The target is an anti-sigma factor antagonist from Gammaproteobacteria.

Target sequence: MAGTETLNLPNRFDYSHHRKFDESYASLLSDETCKEIILDFSRVEYIDSAAIGMIVLLQKKCTNLQKIAKIKGAYGATVDILDMAHMQKLFEFI

Starting binder sequence: SYVDKIIKMLEELLEKLPDNKLLKKSYEFVKRIKENEGEPRSPKQEERLKQVEIYVKGLREYLKQ

The predicted pose of the binder on its target:
């Protein structure tokens, strides 16, 4: 779909992934044709609170650039953590 | 102190987001760290404290206009 890009998150999505995560979306934020970024959690088995801070910051950057951020594929304990952090208020879950 | 700064950020965030369960759990953890600061922190406590710091800084930045 034109204007939509998907970022496939790793099995362990925590602060150690910070640099790779920032690099993966940096060009998308500067790309004016990219209107929507999807965070794909289908491979994620572990997430910590630091990673929540990382995706919250991405959401702010998307909002500032009038782009939409979405979450898909979360399961198991990851859903619980995202729910506890009220990520459904910031992201559309697809 | 480092722990005091994190507590202050958590308190400010909880005023804005009082129903955020992850913030509440993070606050309870850091308060326990503060209450026991006469004891050395374990590596797991240090790791979780760092995770909380990153979380609250990200959320604080998000709420800035």
């Amino acid at each position: 779909m034109a204007g939509t890009e998907t970022l496939n998150l790793p099995n362990r999505f925590d602060y150690s992934h910070h640099r790779k995560f920032d690099e993966s979306y940096a060009s998308l934020l500067s790309d004016e044709t990219c209107k929507e970024i999807i965070l794909d959690f289908s491979r994620v088995e572990y997430i910590d609170s630091a990673a929540i801070g990382m995706i919250v910051l991405l959401q702010k950057k998307c909002t500032n650039l009038q782009k939409i951020a979405k979450i898909k594929g979360a399961y198991g304990a990851t859903v619980d953590i995202l729910d506890m952090a009220h990520m459904q208020k910031l992201f559309e879950f697809i | 102190s480092y722990v005091d700064k994190i507590i202050k950020m958590l308190e400010e965030l909880l005023e804005k987001l009082p129903d955020n369960k992850l913030l509440k759990k993070s606050y309870e953890f850091v308060k326990r760290i503060k209450e026991n600061e006469g004891e050395p922190r374990s590596p797991k406590q240090e790791e979780r404290l760092k995770q909380v710091e990153i979380y609250v800084k990200g959320l604080r930045e998000y709420l800035k206009q």

The structures and binding effects described here, however plausible, are computed rather than measured.

The first candidate carries L22I. In the binder's second helix, L22 rests against target I52, M84 and A85, and its backbone hydrogen-bonds to that of M84. With L22I in place, the binder is predicted to bind much worse. No reliable bound arrangement emerges. Isoleucine is just as hydrophobic as leucine but branches closer to the backbone, so shape probably matters here.

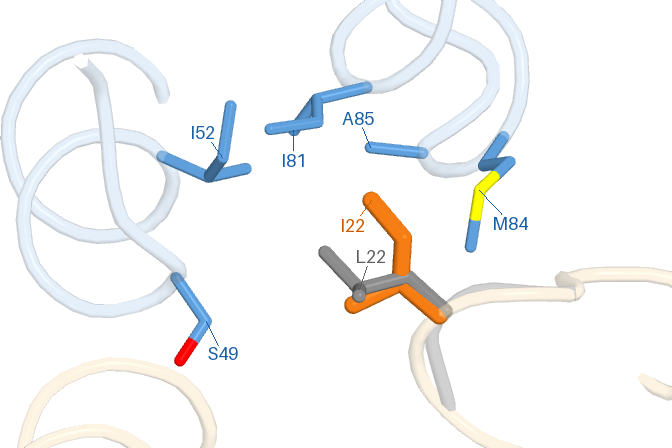
L22I overlaid on the earlier pose, with the old side chain gray, the new one orange, and target S49, I52, I81, M84 and A85 blue. These views use one predicted model apiece and draw its polar contacts as dashes; a bond that most other predictions lack is treated as absent in the text.

Next is K50A, in the binder's third helix, where the lysine has no lasting contact with the target. With this mutation, the complex is expected to be more stable. The alanine has no steady partner either, so contacts do not explain the gain. The K50A design becomes the current lead.

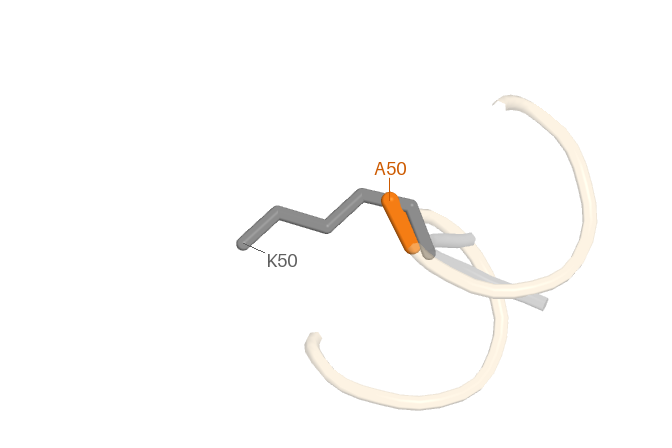
K50A on the binder, with no target residue near enough to draw.

K64A changes a loop residue near the binder's end, whose backbone hydrogen-bonds to target K60. The variant is predicted to lower affinity. The alanine only grazes K60, and the bond is gone. Since that bond uses the backbone, the lysine side chain may help indirectly by positioning the chain. The current lead keeps K64.

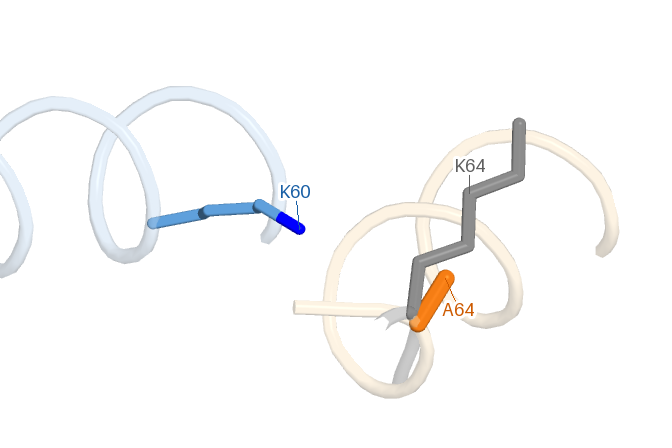
K64A beside target K60.

Y55V replaces a third-helix tyrosine that lies against target S49 and I52. The calculations indicate that it strongly disfavors complex formation. The binder can no longer be placed with confidence, perhaps because valine is too short to cover the same surface and is less comfortable in a helix.

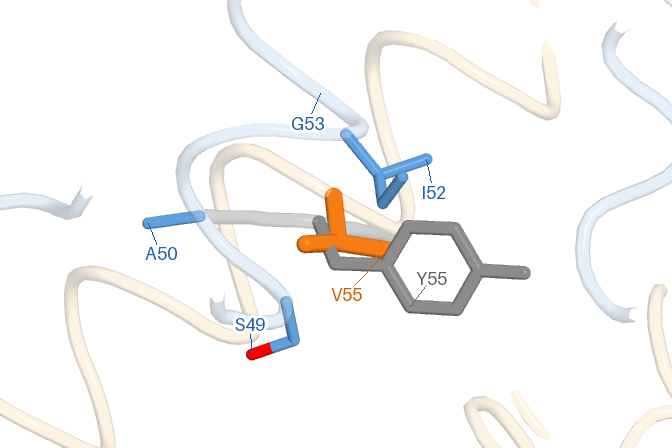
Y55V with target S49, A50, I52 and G53.

The next candidate combines D19E, L22Y and I54R. Binder loop residue D19 bonds through its backbone to target H86, L22 meets target I52, M84 and A85, and third-helix I54 touches target Y15 and A50. Predicted binding strength shrinks sharply, leaving no dependable model of the complex. Tyrosine could crowd the leucine's site, and arginine brings charge to a largely nonpolar contact, but their effects cannot be separated.

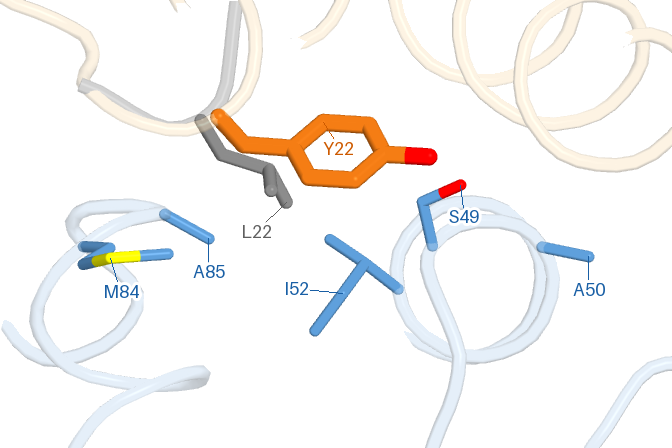
L22Y overlaid on the earlier pose, near target S49, A50, I52, M84 and A85.

K25V, I54V and L59V come together. Binder K25, in the second helix, leans on target M84, while in the third, I54 contacts target Y15 and A50 and L59 brushes target V56. The combination is predicted to be a major setback. V25 loses the M84 contact, whereas V54 and V59 keep the same partners. That loss may contribute, as may putting several valines, which are modest helix formers, into helices.

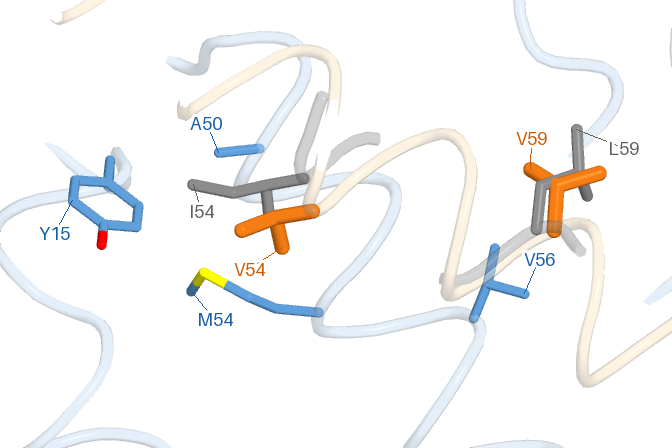
I54V and L59V with target Y15, A50, M54 and V56.

L22E changes the binder leucine that sits against target I52, M84 and A85. With glutamate there, the modelled binder holds the target far less well, and no convincing complex forms. Burying a carboxylate among nonpolar side chains is probably costly. Taken with L22I, this suggests that the site needs both hydrophobicity and a suitable shape.

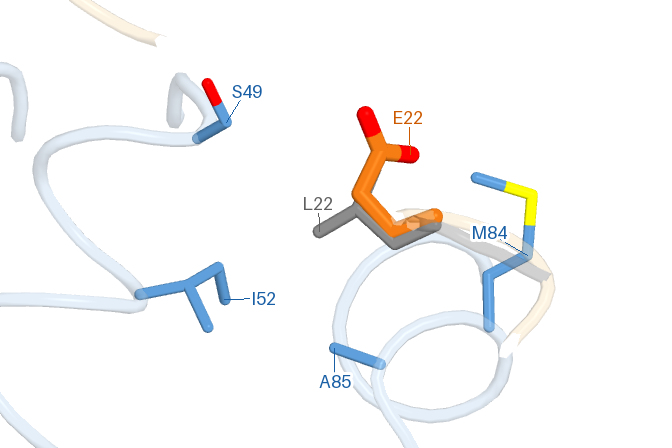
L22E overlaid on the earlier pose, near target S49, I52, M84 and A85.

Q51Y alters a third-helix glutamine that hydrogen-bonds to target D48 and lies against target D48 and A50. If the binder acquires it, the complex is expected to be much less stable. The bound position becomes uncertain. A rigid aromatic ring may simply lack room here.

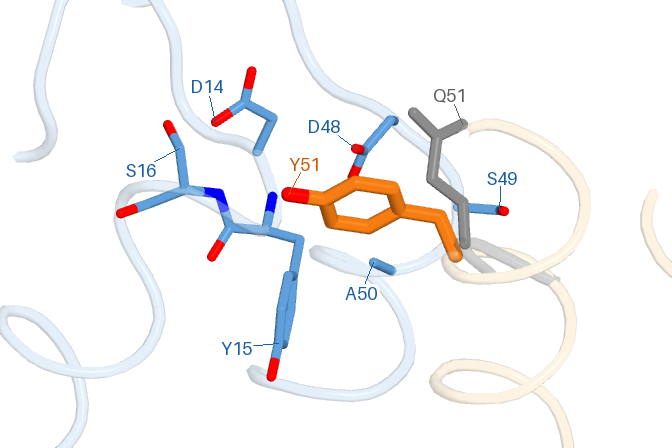
Q51Y overlaid on the earlier pose, with target residues including Y15, D48, S49 and A50.

Another candidate brings D19Q, L59I and Y62M. Binder D19 has its backbone bond to target H86, L59 skims target V56, and Y62, late in the third helix, rests on target V56, K60 and L90. The variant is computed to lower affinity greatly, and it yields no trustworthy contacts. Losing the broad tyrosine ring is one possible cause, though the other mutations could equally be responsible.

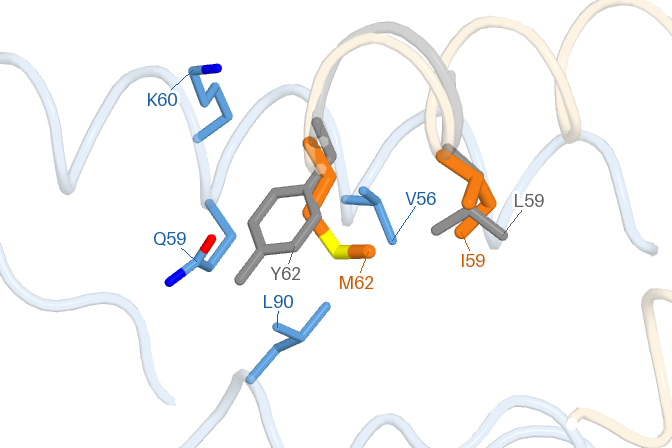
Y62M and L59I with target V56, Q59, K60 and L90.

N20S, I54L and Y62M follow. Binder loop residue N20 hydrogen-bonds to the backbone of target A85, I54 meets target Y15 and A50, and Y62 covers target V56, K60 and L90. In the calculations, this set heavily disfavors the complex, and the binder finds no clear placement. Y62M is shared with the previous candidate, which casts suspicion on it without isolating its effect.

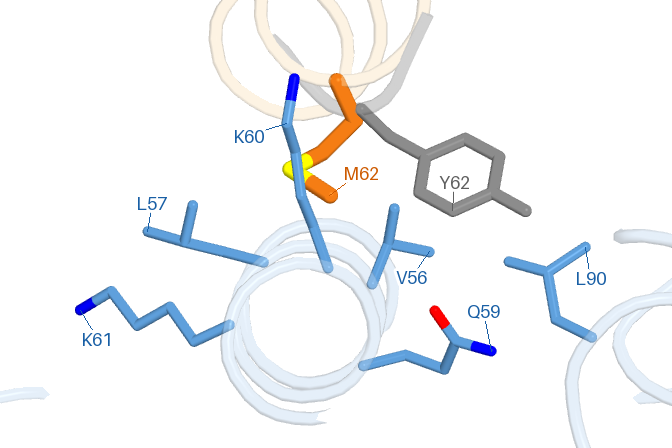
Y62M overlaid on the earlier pose, with target residues including V56, K60 and L90.

E61N changes a third-helix glutamate whose backbone hydrogen-bonds to target K60. The predicted strength of binding falls steeply, with no well-defined complex. A backbone bond alone does not explain this. Glutamate may offer attraction to the positively charged K60, and it generally supports a helix better than asparagine.

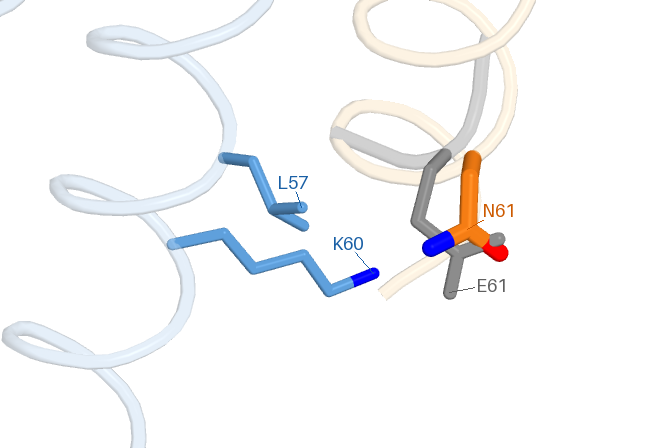
E61N overlaid on the earlier pose, beside target L57 and K60.

The current lead, still carrying only K50A, now receives R32E, Q51A and I54Y. Binder R32, in the second helix, has no regular target partner. Q51 bonds to target D48 and touches target A50, and I54 lies on target Y15 and A50. The combination is predicted to be an improvement, and all three mutations pass into the current lead.

Y54 keeps the isoleucine's partners and adds target H18, G53 and M54. A51 gives up the D48 bond but still touches target A50, and its backbone bonds to target S49. E32 makes no steady contact. Elsewhere, binder K64 loses its bond to target K60, and binder E47 comes near the similarly charged target D14. The ring's wider coverage may outweigh these costs, although no single mutation can take the credit.

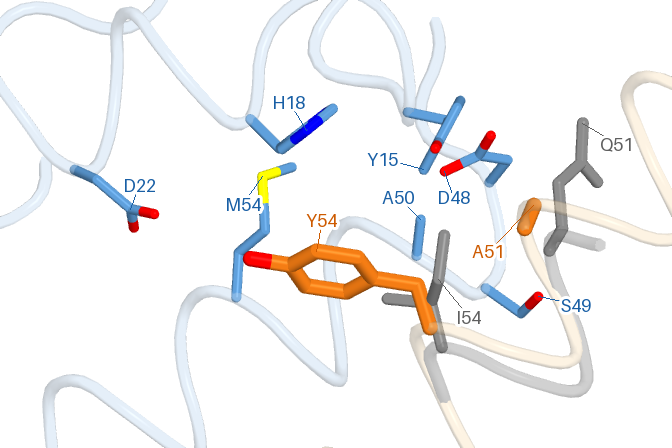
I54Y and Q51A with target Y15, H18, D22, D48, S49, A50 and M54.

D19E is then tried alone. In the current lead, D19 makes only glancing contact with target H86. With D19E in place, the binder is predicted to bind about as well as before. E19 forms a backbone hydrogen bond to H86, an interaction that probably depends little on side-chain length. The current lead retains D19, and the earlier loss with D19E, L22Y and I54R now points more toward the latter two.

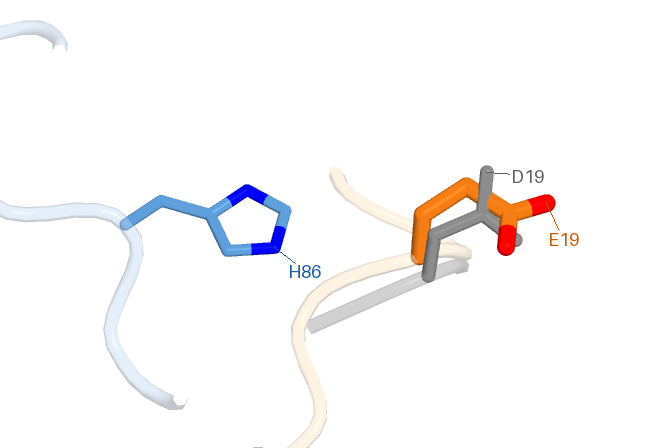
D19E beside target H86.

V52I, Y54K and E61A all fall in the binder's third helix. V52 grazes target S49, and Y54 spreads over target Y15, H18, A50, G53 and M54. E61 now has both a backbone bond and a salt bridge to target K60. With these mutations, the complex is expected to be far less stable, and its geometry is unresolved. Removing the aromatic ring and the charge pair together is a plausible cause, with each mutation's share unknown.

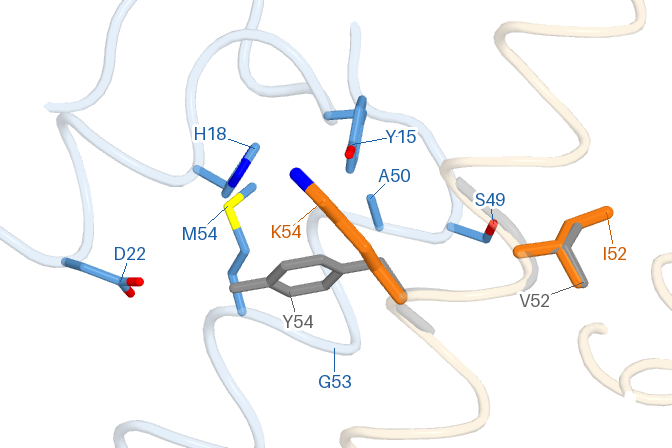
Y54K and V52I overlaid on the earlier pose, with target residues including Y15, H18, S49, A50 and M54.

G58A adds a methyl group to the binder's third helix, where glycine lightly touches target G53 and V56. The variant is predicted to enhance affinity greatly. A58 settles against target G53 and L57, while binder N20 gains contact with target H86 and binder L59 closes onto target V56. The methyl probably fills a small gap, and alanine should also steady the helix. G58A joins the current lead.

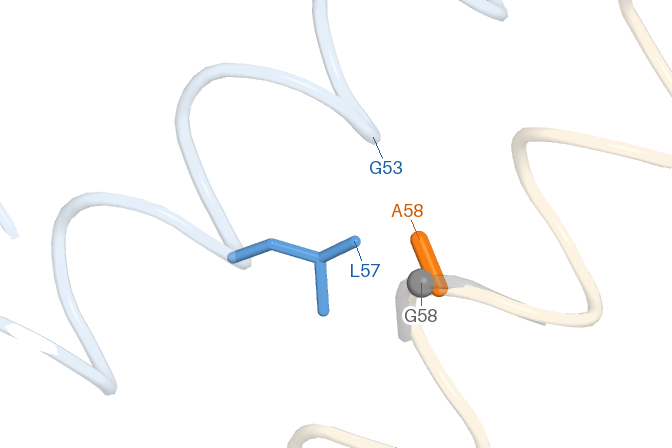
G58A with target G53 and L57.

E47D shortens a third-helix acidic side chain that just reaches target R12. The calculations indicate that it is roughly neutral toward complex formation. D47 has no persistent target contact, suggesting that the marginal one contributes little. The current lead keeps E47.

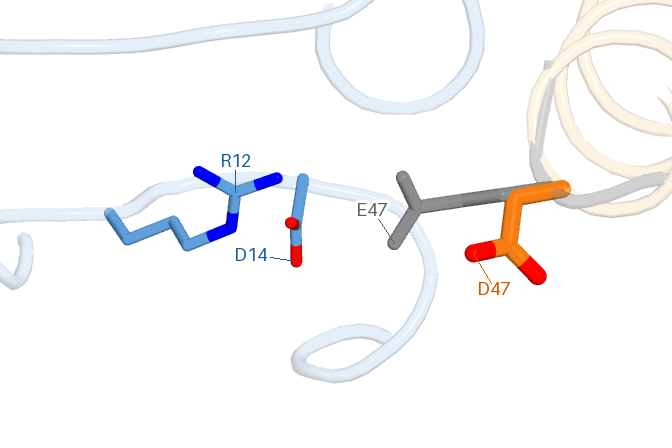
E47D with target R12 and D14.

Y54H exchanges the binder ring that covers target Y15, H18, A50, G53 and M54. For this variant, predicted binding strength shrinks. Histidine keeps target Y15, A50 and M54 and hydrogen-bonds to the backbone of target A50, but it loses H18 and G53. Binder A50 also loses a contact with target Y15. The new bond apparently does not make up for the smaller, more polar ring, so Y54 stays.

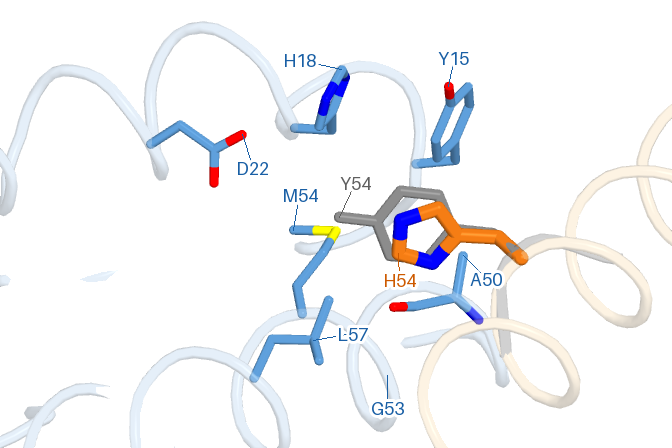
Y54H with target Y15, H18, D22, A50, G53, M54 and L57.

The best design overall carries R32E, K50A, Q51A, I54Y and G58A. It is predicted to bind far better than the starting binder, and its interface is modelled with confidence.

Final binder sequence: SYVDKIIKMLEELLEKLPDNKLLKKSYEFVKEIKENEGEPRSPKQEERLAAVEYYVKALREYLKQ

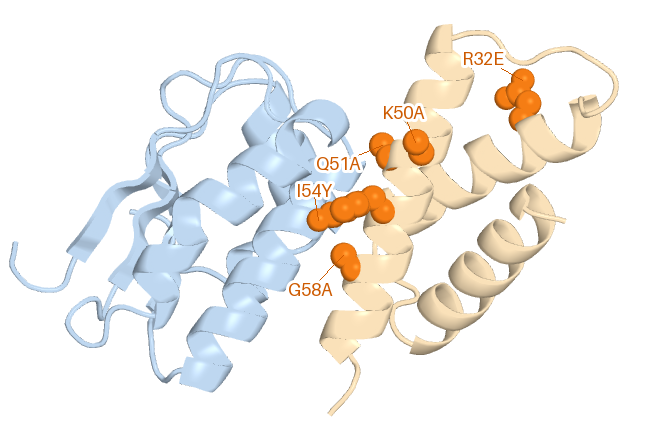
The whole final complex, with the target pale blue, the binder pale orange and the side chains that differ from the start as orange spheres.

The predictions favor a binder that lays its third helix along a largely nonpolar target surface, mixing large rings with small side chains. Tyrosine suits binder position 54, where it spans target Y15, H18, A50, G53 and M54, and position 55, against target S49 and I52. Y62, over target V56, K60 and L90, also seems worth keeping, though the evidence comes only from combined mutations. Alanine is clearly preferred to glycine at binder position 58. It is also accommodated at 51, where tyrosine is not, and does better than lysine at 50.

On the flanks, the predictions favor leucine at binder position 22 against target I52, M84 and A85, with binder K21 and K25 also resting on M84. Near target K60, they favor keeping binder E61 and K64. Binder positions 19 and 47 accept either acidic residue. The changes to avoid are a negative charge or early branching at 22, a bulky ring at 51, smaller replacements for the tyrosines at 54 and 55, and probably poor helix formers along the contacting helix.